Substitutions in a nanobody against a Burkholderia fimbrial-type adhesion domain

The target, a Burkholderia fimbrial-type adhesion domain-containing protein: MPPVSAGKLNQAGATAGDTGFNIGLSCQSGSNVYVTLTDLTDPSNTSTNLSLVPGSTASDVKLRILRNGNPVGFGPDSADPGNPNQWLVGPSSSTSSIPLSAQYVSTGRVTPGTVKGAATFTLSYQ

The starting nanobody: QVQLVESGGGSVQAGGSLRLSCAASGYTSGLYLMGWFRQAPGKEREGVAALSIPAGKTYYADSVKGRFTVSLDNAKNTVYLQMNSLKPEDTALYYCAASSYLLFGDDPFYLYNYWGQGTQVTVSA

The predicted pose of the binder on its target:
Amino acid sequence: MPPVSAGKLNQAGATAGDTGFNIGLSCQSGSNVYVTLTDLTDPSNTSTNLSLVPGSTASDVKLRILRNGNPVGFGPDSADPGNPNQWLVGPSSSTSSIPLSAQYVSTGRVTPGTVKGAATFTLSYQ
Amino acid sequence: QVQLVESGGGSVQAGGSLRLSCAASGYTSGLYLMGWFRQAPGKEREGVAALSIPAGKTYYADSVKGRFTVSLDNAKNTVYLQMNSLKPEDTALYYCAASSYLLFGDDPFYLYNYWGQGTQVTVSA
């Protein structure tokens, strides 16, 4: 993601730095592919705000992941049907990627510094 | 288990070129970022270049931008570092690295969990 000035993030809820990415998949045979994202730094996090990794120096800023322009929530590292914030991607036979975006989001008055976030994902075939 | 094997290191005169290769084997479908790091004697290891998988978006340290090019051959699971206009300051042990995590933010050079053994690059004045 590109660097973004603290001025663009100077009030809670402000966003910037939107960057598209894809999760590449090797899907096993099944009916449908569902996915959950898990906050690696705080696996109990079920909000839409990704925690910053230790060593980040910016304050009052977090990251969000967008699906079709809407923030997704994080959930436990589980393949169980009905896992929190799990969503349908599509049929396993025709699904090879998950298109998403990442953005910075302020949670207050941002102070400058590095911003680092990490997540994992878990597939569920239902 | 992912294994990373570097090759292509060597000695060259300033202004010369080298191409490093990093062949990935094992469970490579779970990798989302691959990159090159370097460590000169008495210095901390630093990120040099990285690319996202499979999209191929590239990232460079300021010190190598315009001189080095990172690229991916998906068919061979091999990442390359083309190093042009080499300077004595580029002398270092170069490591290939990869991450199985989705990494976000303004620094693409953190939380790499797979590492190669390193290949030496020496640039003489």
């Amino acid at each position: 993601m590109p660097p973004v000035s603290a001025g663009k993030l100077n009030q809670a809820g402000a966003t910037a730095g939107d960057t598209g990415f894809n999760i590449g998949l090797s899907c096993q045979s099944g009916s449908n592919v569902y996915v959950t994202l898990t906050d690696l730094t705080d696996p109990s996090n079920t909000s839409t705000n990704l925690s910053l990794v230790p060593g980040s120096t910016a304050s009052d800023v977090k990251l969000r992941i967008l699906r079709n322009g809407n923030p997704v929530g994080f959930g436990p590292d589980s393949a169980d049907p009905g896992n929190p914030n799990q969503w349908l991607v599509g049929p396993s036979s025709s699904t090879s990627s998950i298109p998403l975006s990442a953005q910075y989001v302020s949670t207050g008055r941002v102070t400058p510094g590095t911003v680092k976030g990490a997540a994992t994902f878990t597939l569920s075939y239902q | 288990q992912v294994q990373l094997v570097e090759s292509g290191g060597g000695s060259v005169q300033a202004g010369g070129s080298l191409r490093l290769s990093c062949a990935a084997s094992g469970y490579t479908s779970g990798l989302y970022l691959m990159g090159w790091f370097r460590q000169a004697p008495g210095k901390e290891r630093e990120g040099v270049a990285a690319l996202s998988i499979p999209a191929g978006k590239t990232y460079y340290a300021d010190s190598v931008k315009g001189r080095f090019t990172v690229s991916l051959d998906n068919a061979k699971n091999t990442v390359y570092l083309q190093m042009n206009s080499l300077k004595p300051e580029d002398t270092a042990l170069y490591y290939c690295a990869a991450s199985s995590y989705l990494l976000f933010g303004d620094d693409p050079f953190y939380l790499y969990n797979y590492w190669g053994q390193g290949t030496q690059v020496t640039v003489s004045a």

The site is mainly a set of target strands, including the stretch from K116 to F121, with neighbouring loops. The binder's CDR3 lies along that stretch, pairing backbone to backbone and setting side chains against hydrophobic residues. Numbering is sequential along each chain, not by an antibody scheme. All structures and binding effects here are computed, and none is measured.

We begin with A55F in the binder's CDR2, where the alanine has no steady contact with the target. Carrying it, the binder is predicted to bind far more strongly than the starting design. The ring packs on the target's M1, T19, G20 and F21, while binder P54 now meets target F21 and makes a backbone hydrogen bond with N22. The larger side chain probably covers unused surface and anchors CDR2. We keep A55F.

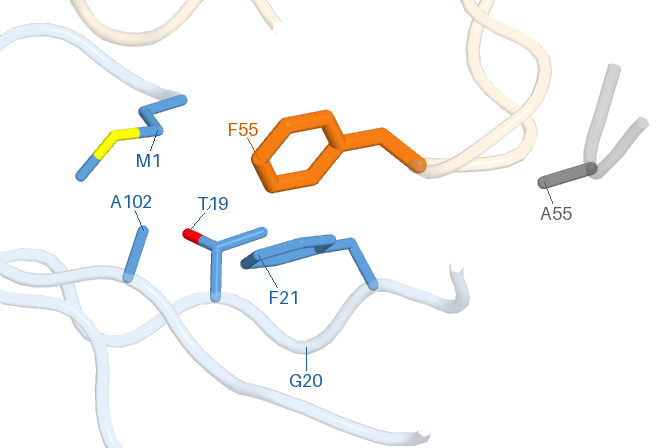
A55F by target M1, T19, G20 and F21, the old binder laid onto the new pose, with the old side chain gray, the new orange and target residues blue. Only one of the repeated predictions is pictured each time, with dashes for its possible hydrogen bonds; the text counts only contacts that most of the models share.

Next come Y59W and F104A together. Binder Y59 only grazes target M1, whereas F104 sits among the target's F21, L50, L63, I65 and A102 and hydrogen-bonds to the G117 backbone. Predicted affinity falls sharply below that of the best design so far, and no reliable pose emerges. Emptying that hydrophobic pocket is the likely cause, though the tryptophan may contribute.

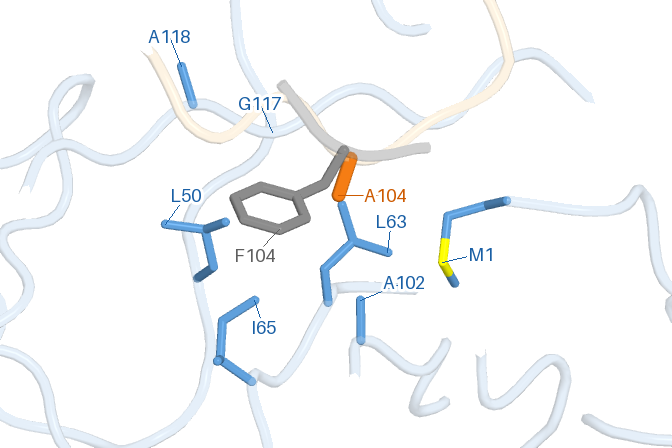
F104A with target L50, L63, I65 and A102.

F104R changes the same pocket residue on its own. It renders the modelled binder far less potent, again without a dependable placement. Arginine has length to offer, but it would presumably bury a charge among nonpolar side chains.

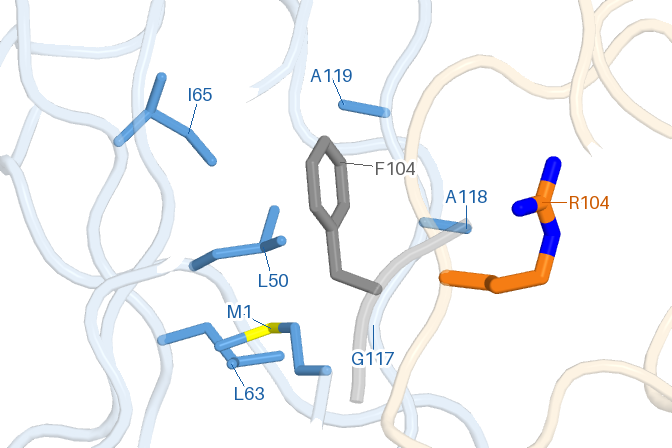
F104R laid onto the earlier design's pose, near target L50, L63 and I65.

L31I alters a CDR1 leucine that has no lasting contact with the target. Computed binding is essentially unaltered. The isoleucine makes no steady contact either, as one might expect of a conservative exchange off the interface, and it is not retained.

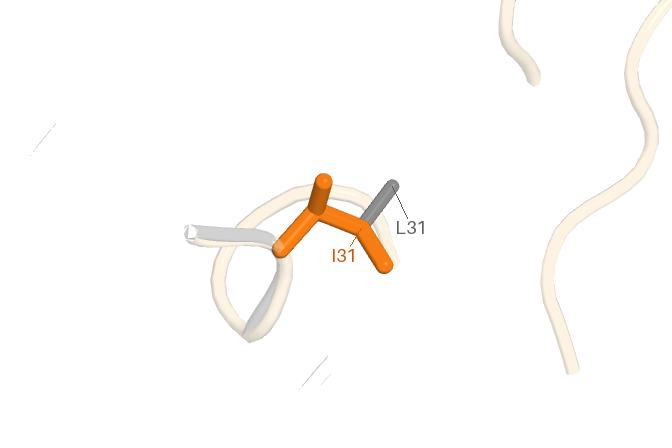
L31I, with no target residue close enough to draw.

Another variant combines F55W, Y59V and L102A. Binder F55 covers the patch around target G20, Y59 brushes M1, and L102 packs on I23 and F121 while pairing with the A119 backbone. The predicted interaction is far weaker than that of the best design so far, with no convincing pose. Tryptophan may be too bulky and alanine too small, but their effects cannot be separated.

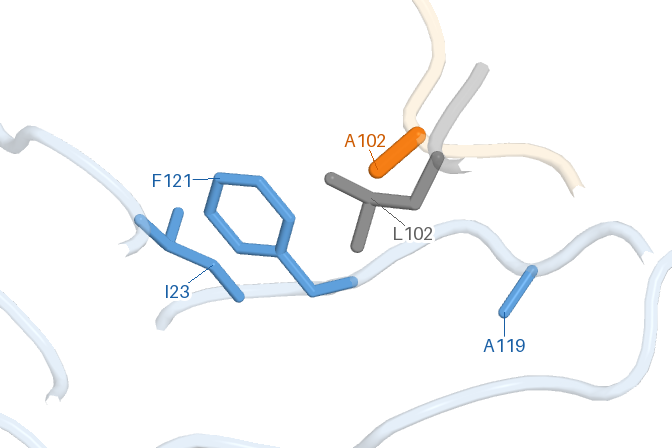
L102A laid onto the earlier design's pose, with target I23, A119 and F121.

L102S and L103W replace the leucine against target I23 and F121 and its neighbour, which lightly touches G117 and A118. The pair greatly weakens predicted affinity and leaves the binding geometry uncertain. Serine would give up nonpolar packing, and tryptophan could crowd the strand. Either might be responsible.

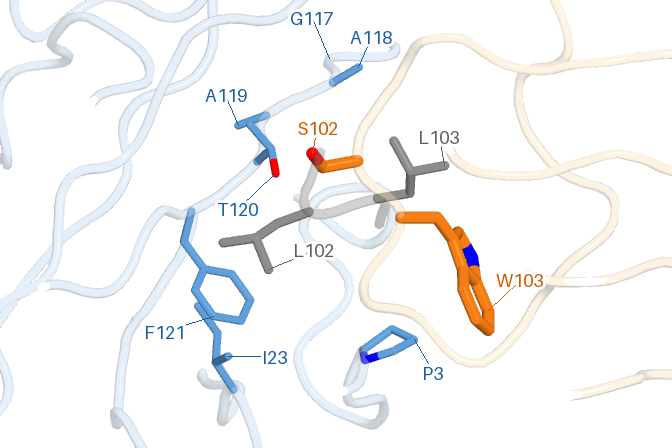
L102S and L103W beside target I23, G117, A118 and F121.

F55Y adds a hydroxyl to the ring lying on target M1, T19, G20 and F21. It makes the binder much less potent in the prediction. The tyrosine keeps the rest of the patch but loses M1, and binder F104 and D106 lose target L63 and P3, respectively. The contacts change little for so large a drop. Perhaps the hydroxyl has neither room nor a polar partner.

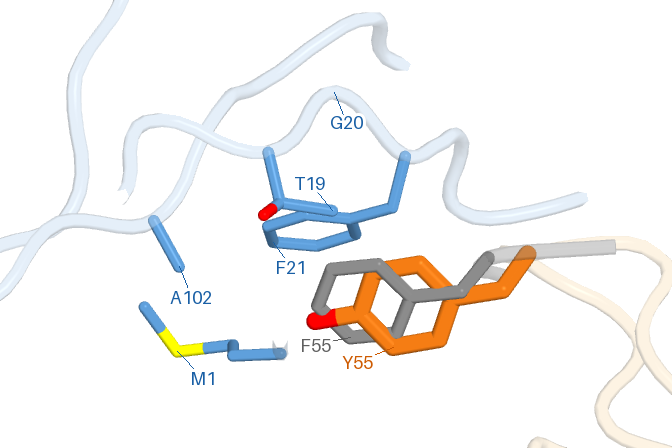
F55Y among target M1, T19, G20 and F21.

Y32Q, Y59I and L103K come as a group. Binder Y32 rests on target F121, while Y59 and L103 have only glancing contacts, with M1 and with G117 and A118. The calculation gives far weaker binding. Glutamine still reaches F121, isoleucine has no steady partner, and lysine skims G117. CDR2 also rearranges: binder F55 leaves target M1 and gains N22 and G24, and P54 loses its packing and backbone bond. That shift may be the cost, though no single substitution can be blamed.

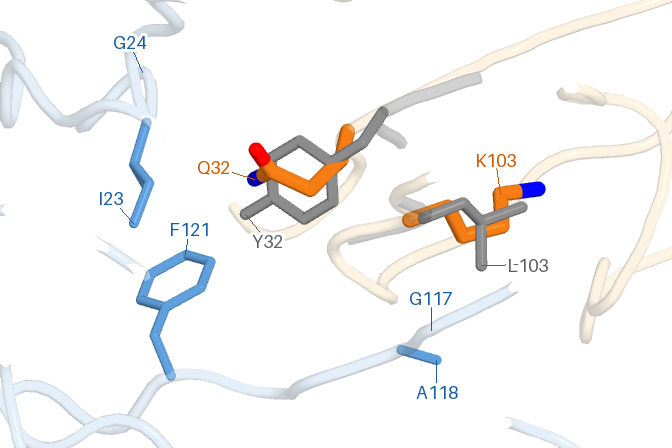
Y32Q and L103K near target G117, A118 and F121.

F55T puts a small polar side chain in place of the ring over target T19 to F21. With it, the expected interaction is much weaker than that of the best design so far, and the binder cannot be placed with confidence. Like the original alanine, threonine is probably too short to cover this patch.

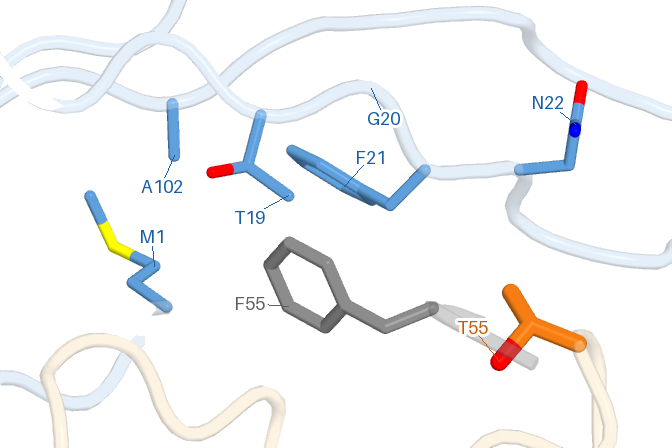
F55T laid onto the earlier design's pose, by target M1, T19, G20 and F21.

Y59L is paired with Y110S. Binder Y59 is marginal at target M1, but Y110 packs on V53, K116 and G117 and hydrogen-bonds to the G117 backbone. Predicted affinity drops steeply. The leucine finds no stable contact, the serine scarcely reaches K116, and binder D107 stops packing on that lysine. Losing the ring at 110 seems the likelier explanation, although it is not tested alone.

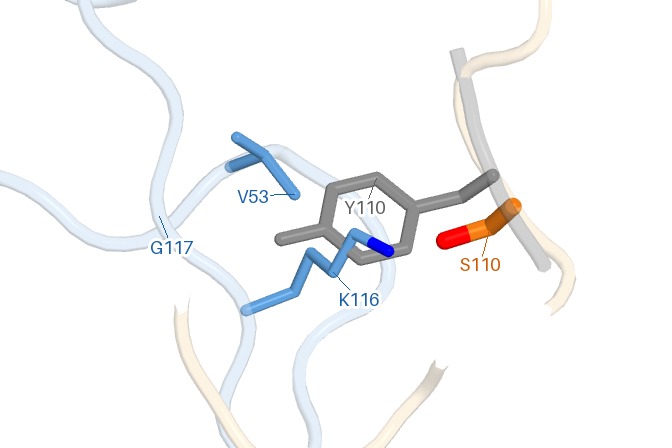
Y110S with target V53, K116 and G117.

D106N, Y110F and L111G all fall in CDR3. Binder D106 packs on target P3 and T114 and hydrogen-bonds to the V115 backbone, Y110 lies on V53, K116 and G117, and L111 touches V53. Together the substitutions render the binder more potent in the model. N106 loses P3 but keeps the V115 bonds, adding one to the target's G113 backbone and one from its own backbone to the target's Y104. F110 keeps its packing without the hydroxyl's bond, and G111 has no steady contact. An amide can donate hydrogen bonds to backbone carbonyls as a carboxylate cannot, which may explain the gain, but the credit belongs to the group. All three are carried forward.

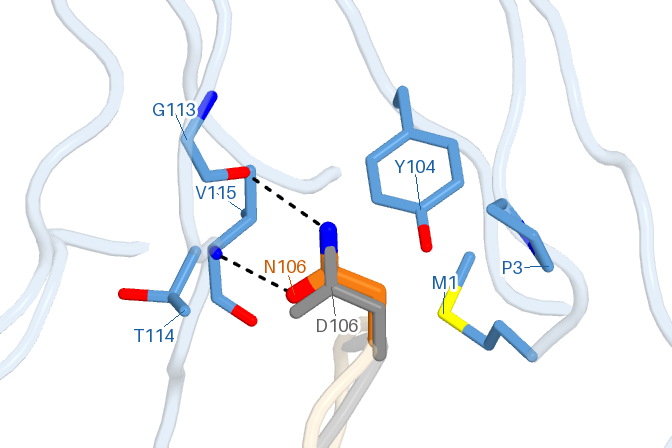
D106N with target P3, Y104, G113, T114 and V115.

L33A and S52N change CDR1 and CDR2 residues, neither in regular contact with the target. Computed binding is tighter than for the best design so far. The new side chains make no steady contact either, but binder F55 now reaches target A102 and Y59 hydrogen-bonds to the M1 backbone. The effect is presumably indirect, perhaps through how the loops settle. Both substitutions stay.

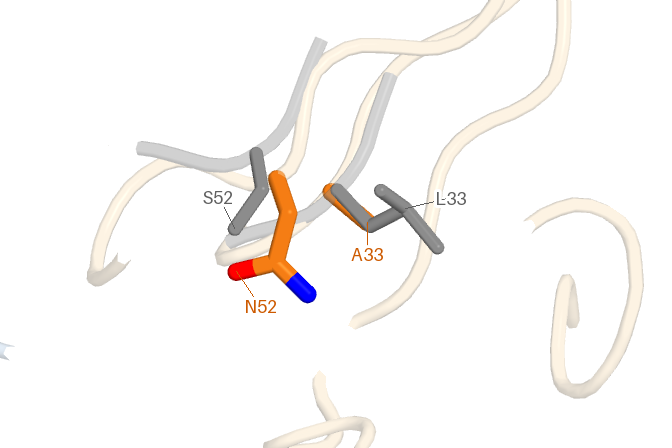
L33A and S52N, with no target residue near enough to show.

Y32T, Y101H and F104A replace binder aromatics that rest, respectively, on target F121, on L40 and T120, and in the pocket by L50 and I65. This variant is predicted to bind far more weakly than the best design so far and yields no trustworthy pose. That fits the earlier losses at 104, so it tells us little about 32 or 101 individually.

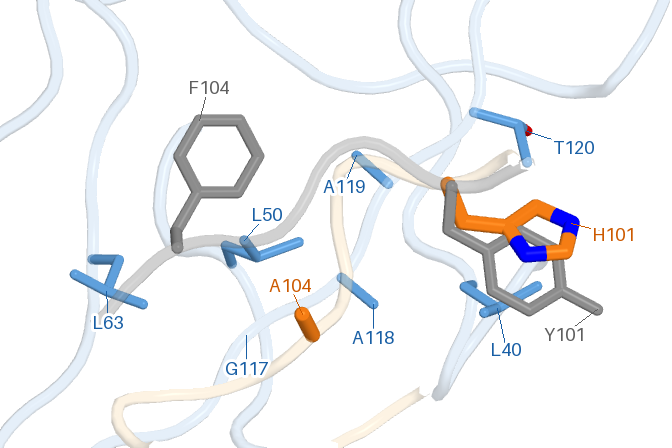
F104A and Y101H laid onto the earlier design's pose, with target L40, L50, L63 and T120.

L102H alone replaces the leucine that now packs on target I23, A119 and F121. It strongly weakens modelled affinity, and the pose is unresolved. A polar, flat imidazole probably suits this nonpolar surface poorly, in keeping with the variants carrying alanine or serine here.

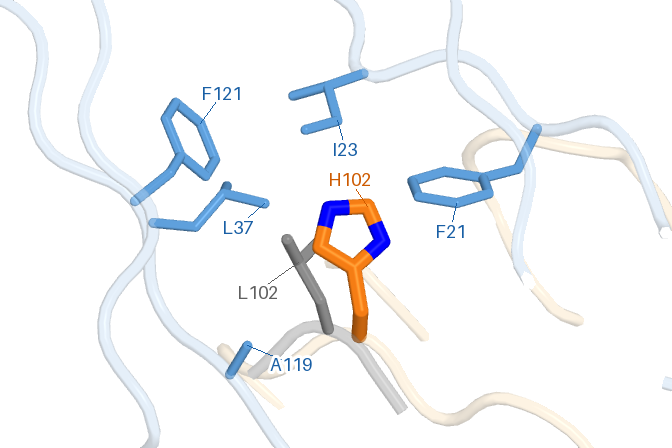
L102H laid onto the earlier design's pose, near target I23, A119 and F121.

F55P removes the ring that now spans target M1, T19, G20, F21 and A102. Predicted potency is far lower. Proline just brushes G20, binder P54 loses its backbone bond to target N22, and binder D107 loses its salt bridge to K116. Proline likely both uncovers the patch and constrains the loop.

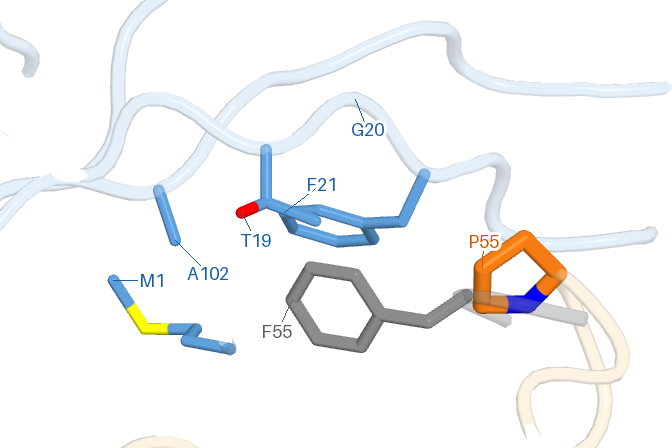
F55P with target M1, T19, G20, F21 and A102.

The best design overall carries L33A, S52N, A55F, D106N, Y110F and L111G. It has a confidently modelled interface and is predicted to bind far better than the start.

Its sequence: QVQLVESGGGSVQAGGSLRLSCAASGYTSGLYAMGWFRQAPGKEREGVAALNIPFGKTYYADSVKGRFTVSLDNAKNTVYLQMNSLKPEDTALYYCAASSYLLFGNDPFFGYNYWGQGTQVTVSA

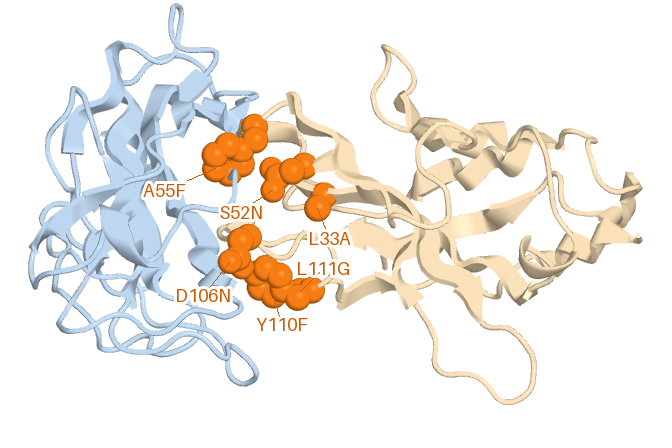
The whole final complex, target pale blue and binder pale orange, with side chains that differ from the start as orange spheres.

For this target, the predictions favor nonpolar side chains anchored beside paired backbones. The clearest preferences are binder F104 in the pocket of target F21, L50, I65 and A102, binder L102 against I23 and F121, and binder F55 over M1 and T19 to F21. Binder P54, L102, F104 and N106 supply backbone pairing with target N22, A119, G117 and V115, and binder D107 offers an acid to K116. On evidence from combined substitutions only, the models also favor an amide at 106, a ring at 110 with or without its hydroxyl, and A33, N52 and G111. The tyrosines at 32, 59 and 101 are never varied alone, so keeping them is the cautious choice. The predictions argue against charge at 104, histidine at 102, shrinking any of the nonpolar anchors, or adding even a hydroxyl to the ring at 55.